The target is a short chain dehydrogenase-like protein from Erythrobacter, possibly represented here by a single domain. The site comprises its N-terminal loop and strand, together with nearby helices and strands. The binder is a 126-residue nanobody, numbered sequentially rather than by an antibody scheme.

Target sequence: MTLAQYHVSDLPEGPLQASAVFFAGHLDAVREAMGKGDLVIVLPPAGPDHTDWRQSLARDLARDAAPTRVNVIGAGDETQCRALIGYLAGAKGVTGHYAQTHD

Starting nanobody: DVQLVESGGGLVQAGGSLRVSCAASGRTSSIYFMGWFRQAPGKEREFVAAIAWSVDLMYYADSVKGRFTISRDSAKNTVYLQMNSLKPEDTAVYYCAANVTNFIRDVDEPSSYNYWGQGTQVTVSS

Backbone model:
């Protein structure tokens, strides 16, 4: 069972700064990865003030990648994050979603 | 570039424990995954365990689940493999590997890793 993962290790605390850094630093590499098959993007954990940009990111990437699936995870709890990646690997038709795991 | 140096291998009796370490140096800020693989004489290199560097996301081969634990010390740029309840079948050269890209498809495939150590021998006697 394989679901490719794209990991981002550092983003600024503020949602405007975080989204700017993501789009400037990672968008091209993410789009290249989407060309190679279904993808989950693993972002650092973030508070609810990041939800809007992360949800929009997931929806826009999935739209651009269809029929390739693209989903986004905020990686808070390791056990929940691993479970969600495992679920997404087998969940055909699930695309364009953002989920934050919680500790 | 990243350099990986394994240590801690040795001879241990069956049922015993051993901890191997892998110290990373060079451009360690580029590391996204670290893994352990092993190769016994006459066999192909096989996956043992891996850990994501920014998140404690850990993966284990079925043959070692419950006996081996991968962990990391970010301050020392070091990954560890704690091996408990060792069996003669665990005898192998253990290799440390690093993925230095944002992207990984198959955590358990050697081709997913960009840099490799020279290996450390673990021998488990009956």
């Amino acid at each position: 069972m394989t679901l490719a993962q794209y990991h981002v290790s550092d983003l600024p605390e503020g949602p405007l700064q975080a989204s700017a850094v993501f789009f400037a630093g990672h968008l091209d590499a993410v789009r290249e990865a989407m060309g190679k098959g279904d993808l989950v993007i693993v972002l650092p954990p973030a508070g609810p003030d990041h939800t809007d940009w992360r949800q929009s990111l997931a929806r826009d990437l999935a739209r651009d990648a269809a029929p390739t699936r693209v989903n986004v995870i905020g990686a808070g709890d390791e056990t929940q994050c691993r479970a969600l990646i495992g679920y997404l690997a087998g969940a055909k038709g699930v695309t364009g979603h953002y989920a934050q795991t919680h500790d | 570039d990243v350099q990986l140096v394994e240590s801690g291998g040795g001879l241990v009796q069956a049922g015993g424990s051993l901890r191997v370490s892998c110290a990373a140096s060079g451009r360690t800020s580029s590391i996204y995954f670290m893994g352990w693989f092993r190769q016994a004489p006459g066999k192909e290199r096989e996956f043992v365990a891996a850990i994501a560097w920014s998140v404690d996301l850990m993966y284990y081969a079925d043959s070692v689940k419950g006996r081996f634990t991968i962990s990391r010390d970010s301050a020392k740029n070091t990954v560890y493999l704690q091996m408990n309840s060792l069996k003669p079948e665990d005898t192998a050269v253990y290799y440390c590997a690093a993925n230095v890209t944002n992207f990984i498809r198959d955590v358990d495939e050697p081709s997913s890793y960009n840099y490799w150590g020279q290996g450390t021998q673990v021998t488990v006697s009956s």

All structures and changes in binding described here are computed, and none has been checked by experiment. Each variant is compared with the parent sequence, the best design up to that point.

Initially, the nanobody's CDR3 runs alongside the target's N-terminal strand, sharing backbone hydrogen bonds with Q5 and H7. CDR1 meets target H7, while CDR2 reaches target Q5, S9, A75 and the helix bearing E78 and R82.

## Variant 1: F103W+R105P

The F103W+R105P variant is predicted to bind more strongly than the starting design, and becomes the parent sequence. In CDR3, F103 lies against target A4, A33 and L39, whereas the larger tryptophan meets A33 and K36. Proline gives up the arginine's hydrogen bond to the target K36 backbone and only grazes T2 to A4, but binder D106 and V107 gain hydrogen bonds to target T2. A broader ring and a stiffer loop could each contribute.

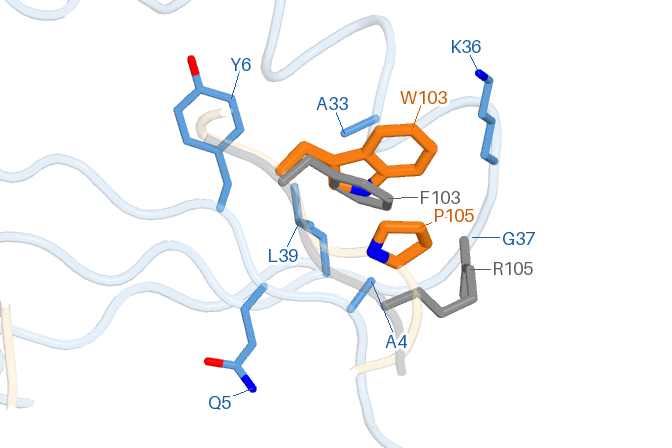
F103W+R105P near target A4, A33, K36 and L39, with old side chains gray, new ones orange and target residues blue. In every panel, a dashed line is a polar contact in that particular model; the discussion ignores those that don't recur across predictions.

## Variant 2: W103D

W103D is expected to leave the nanobody far less able to bind. No reliable complex emerges, plausibly because a small, charged carboxylate cannot replace the ring lying against target A33 and K36.

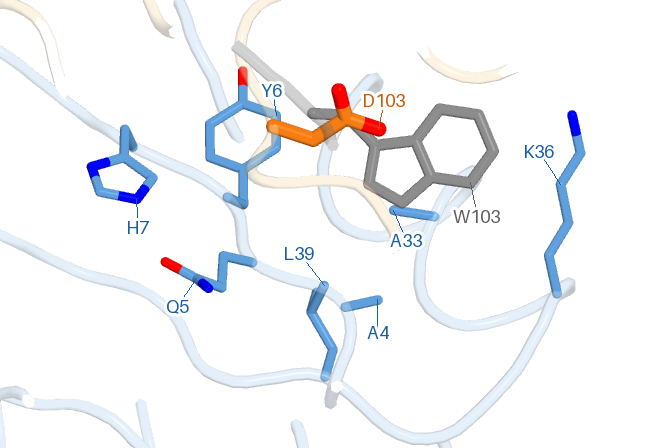
W103D laid onto the parent's pose, near target A33, K36 and L39.

## Variant 3: Y59K

With Y59K, the nanobody is predicted to bind much less avidly. Y59 in CDR2 hydrogen-bonds to target Q5, and the lysine variant cannot be placed with confidence. A flexible, charged chain seems a poor substitute for a hydroxyl held on a rigid ring.

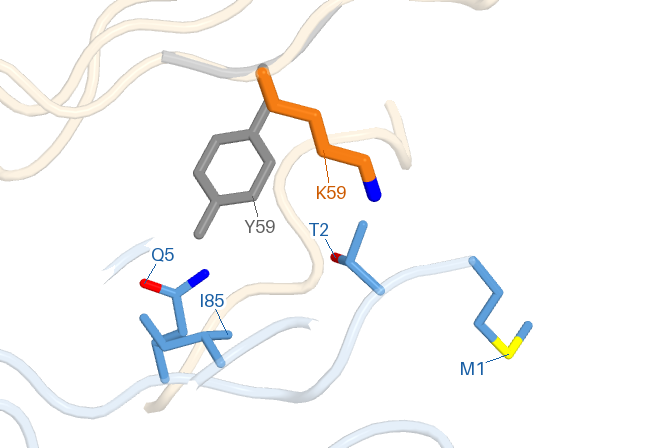
Y59K laid onto the parent's pose, near target T2, Q5 and I85.

## Variant 4: D56N+D108L

The D56N+D108L variant is modelled as a far stronger binder and becomes the parent sequence. In CDR2, N56 settles against target E78, which the aspartate only brushes, perhaps because like charges no longer repel. In CDR3, position 108 trades a hydrogen bond to the target M1 backbone for leucine packing against T2. Both substitutions remove a negative charge, and their contributions cannot be separated.

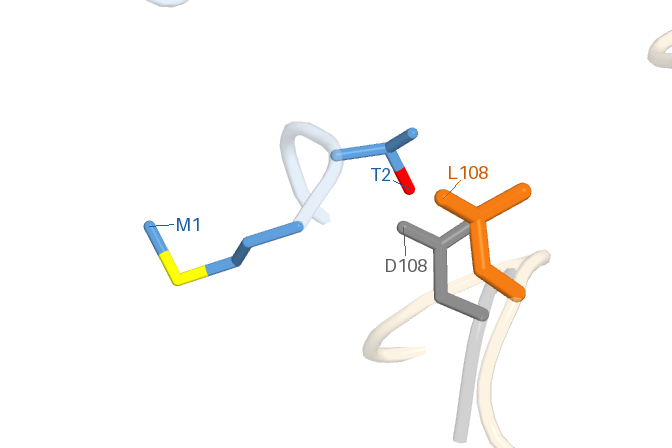
D108L beside target M1 and T2.

## Variant 5: S54Y+P105I

S54Y+P105I is expected to leave the nanobody far less able to bind. In the parent, S54 of CDR2 rests against target S9 and P105 skims the N-terminal loop, but the variant has no dependable binding mode. Tyrosine may be too bulky, or CDR3 may miss the proline's constraint.

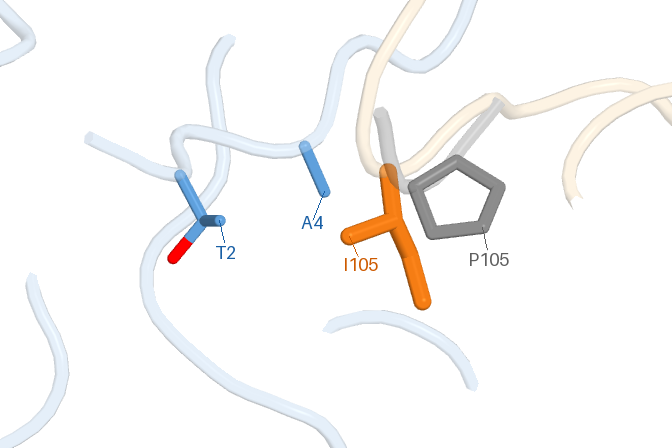
P105I beside target T2 and A4.

## Variant 6: N102K+L108I

With N102K+L108I, predicted binding is much less avid. In CDR3, K102 keeps the backbone pairing with target H7 and the contact with Y6, and also reaches H26. However, it loses the asparagine's additional hydrogen bond to the H7 backbone, while I108 shifts from target T2 to M1. The lost bond is a plausible cause, though either substitution could be responsible.

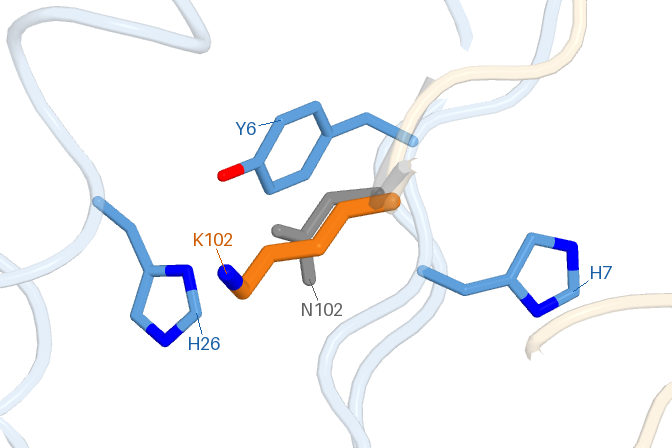
N102K among target Y6, H7 and H26.

## Variant 7: I104Q+D106E

The I104Q+D106E variant is computed to be a far weaker binder. In the parent's CDR3, I104 pairs with and lies against target Q5, while D106 touches M1 and hydrogen-bonds to T2. The variant yields no trustworthy complex, so a more polar residue at 104 and a longer acid at 106 are both suspects.

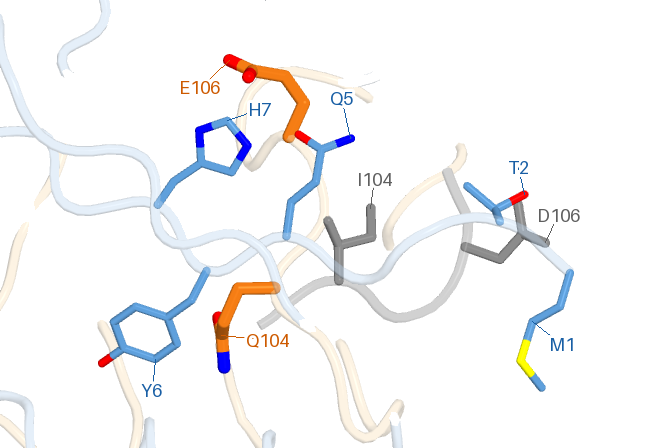
I104Q+D106E alongside target M1, T2 and Q5.

## Variant 8: I104A

I104A is predicted to leave the nanobody much less able to bind. Alanine preserves the backbone pairing with target Q5 but loses the packing against it, and new contacts from binder Y59 to target T2 and binder W103 to target Y6 do not compensate. The side chain therefore appears important, perhaps also because β-branched residues favor an extended backbone.

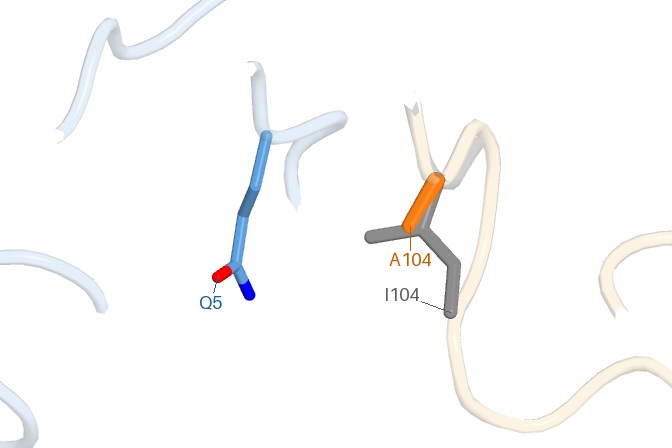
I104A beside target Q5.

## Variant 9: S54T+N102F

With S54T+N102F, the nanobody is expected to bind far less avidly. The complex is too uncertain for new contacts to be assigned. Phenylalanine has no amide with which to reproduce N102's bond to the target H7 backbone, and threonine adds a methyl group near target S9. Either could matter.

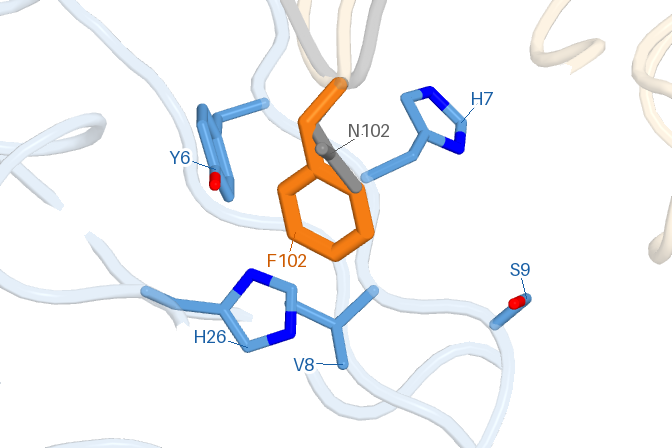
N102F laid onto the parent's pose, near target Y6, H7 and H26.

## Variant 10: V55A+L108N

The V55A+L108N variant is predicted to be a weaker binder. V55 in CDR2 sits against target A75, whereas alanine makes only glancing contact with H7, V42 and A75. N108 likewise loosens the contact with target T2. Although binder L57 gains target E78, reduced nonpolar packing at either position could explain the decline.

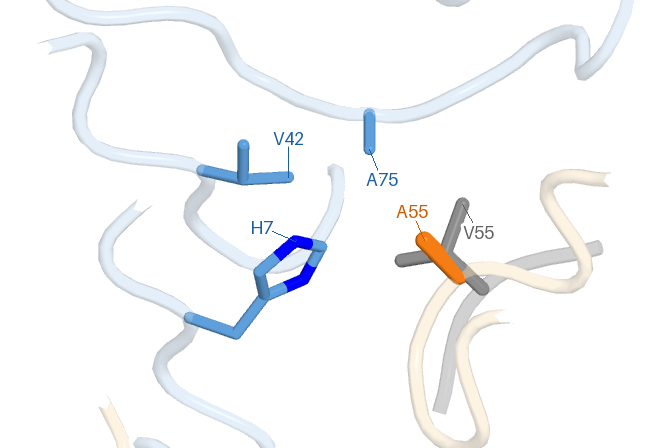
V55A near target H7, V42 and A75.

## Variant 11: S54N+Y59N

S54N+Y59N is expected to leave the nanobody far less able to bind. N54 still meets target S9, but the short N59 loses the hydrogen bond to target Q5 and merely brushes R82. Binder W103 gains contact with target Y6. Together with Y59K, the result points toward the loss of tyrosine, without clearing S54N.

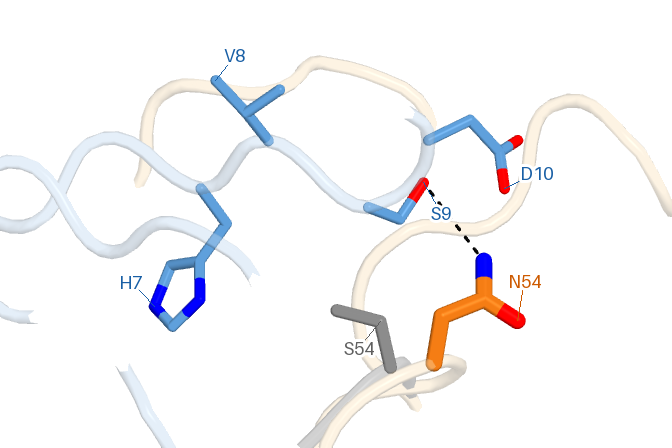
S54N beside target H7, S9 and D10.

## Variant 12: Y32F+D106Q

With Y32F+D106Q, modelled binding is much less avid. Position 32 in CDR1 stays against target H7, and Q106 retains the hydrogen bonds to target T2 while its packing moves from M1 to T2. Binder N56 gains a hydrogen bond to target E78, but binder M58 and I104 lose their packing against E78 and Q5, respectively. This dispersed loosening may underlie the decline, but cannot be traced to one substitution.

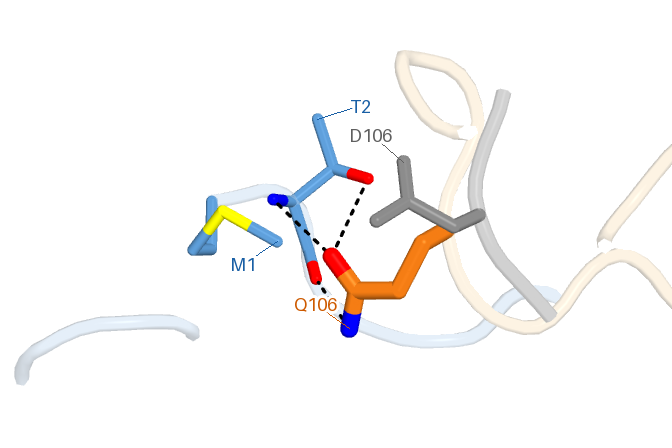
D106Q beside target M1 and T2.

## Variant 13: Y32L+P105L

The Y32L+P105L variant is computed to be a far weaker binder. Both leucines keep their predecessors' contacts, with target H7 and, faintly, T2 to A4. Elsewhere, binder W103 gains target Y6, but N102 loses its additional bond to the target H7 backbone and I104 its packing against target Q5. Proline may help hold CDR3 in shape, although Y32L could also contribute.

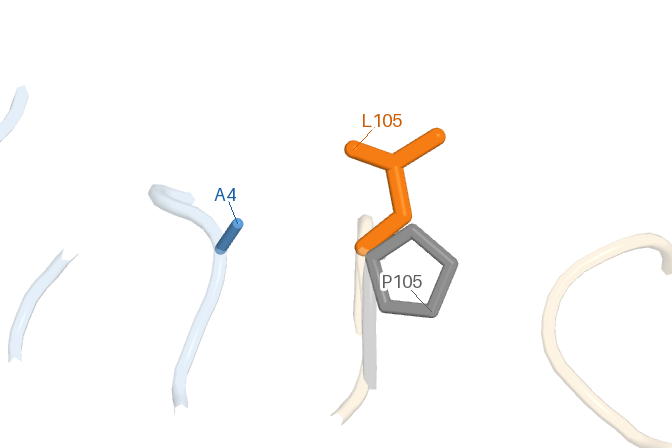
P105L beside target A4.

## Variant 14: Y59F+P105T

Y59F+P105T is expected to leave the nanobody much less able to bind. No convincing complex is obtained. Phenylalanine keeps the ring but lacks the hydroxyl for bonding to target Q5, and threonine releases the proline's constraint on CDR3, so the hydroxyl's role is not isolated.

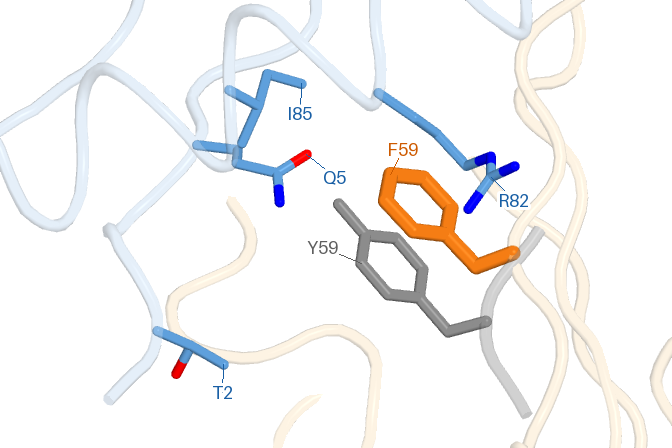
Y59F among target T2, Q5, R82 and I85.

## Variant 15: Y32I

With Y32I, the nanobody is predicted to bind more avidly, and this variant becomes the parent sequence. Isoleucine lies against target H7 just as tyrosine does, so the contacts do not explain the gain. An aromatic ring appears unnecessary here.

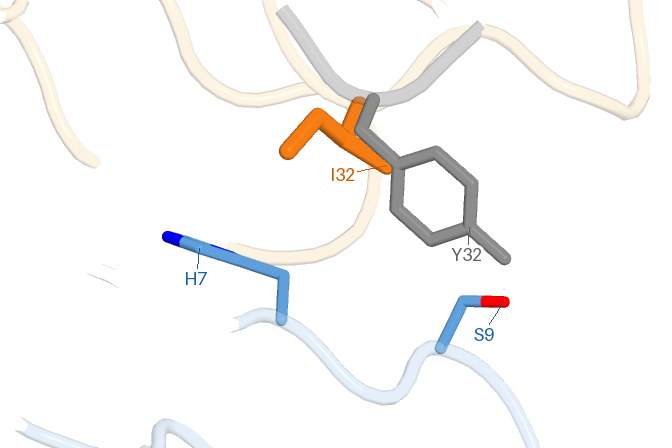
Y32I near target H7 and S9.

## Variant 16: W103S

The W103S variant is predicted to be a far weaker binder. Like W103D, it removes the ring from target A33 and K36 and gives no reliable complex. Because serine is neutral, lost nonpolar bulk is a likelier shared explanation than charge.

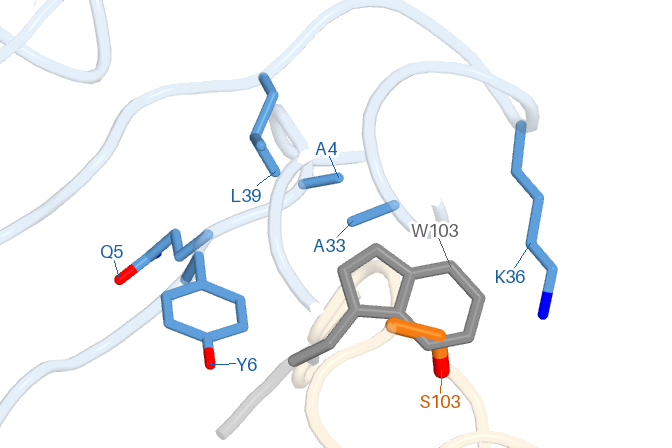
W103S laid onto the parent's pose, near target A33, K36 and L39.

## What the target wants from a binder

The best design is variant 15, carrying Y32I+D56N+F103W+R105P+D108L. Its interface is modelled with confidence, and it is predicted to bind far more strongly than the starting nanobody.

Final nanobody: DVQLVESGGGLVQAGGSLRVSCAASGRTSSIIFMGWFRQAPGKEREFVAAIAWSVNLMYYADSVKGRFTISRDSAKNTVYLQMNSLKPEDTAVYYCAANVTNWIPDVLEPSSYNYWGQGTQVTVSS

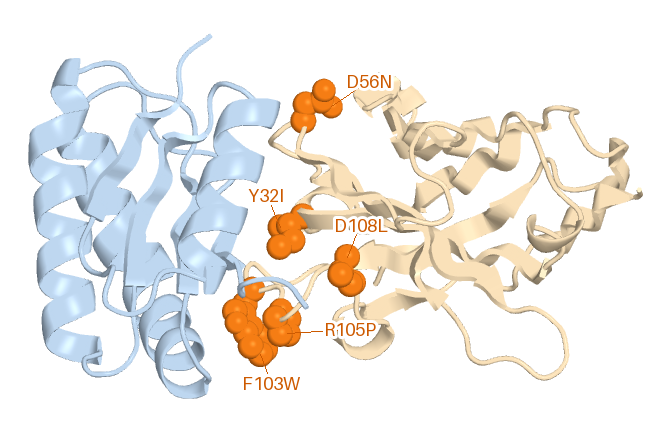
The final complex, with the target pale blue, the nanobody pale orange and side chains that differ from the start shown as orange spheres.

The predictions favor a CDR3 that pairs with the target's N-terminal strand and supports that pairing with side chains. Single substitutions give the clearest evidence, favoring a large aromatic at binder position 103 against target A33 and K36, isoleucine at 104 against Q5, tyrosine at 59 bonding to Q5, and isoleucine at 32 beside H7.

Paired substitutions suggest, less securely, keeping N102 for the target H7 backbone, P105 for loop shape, and D106 and L108 for the target's N-terminus. In CDR2 they favor a small S54, a nonpolar V55 against target A75, and a neutral N56 beside target E78. The changes to avoid, on these predictions, are small polar residues at 103, truncation at 104 and lysine at 59, and probably also the loss of P105 or a return to acids at 56 and 108.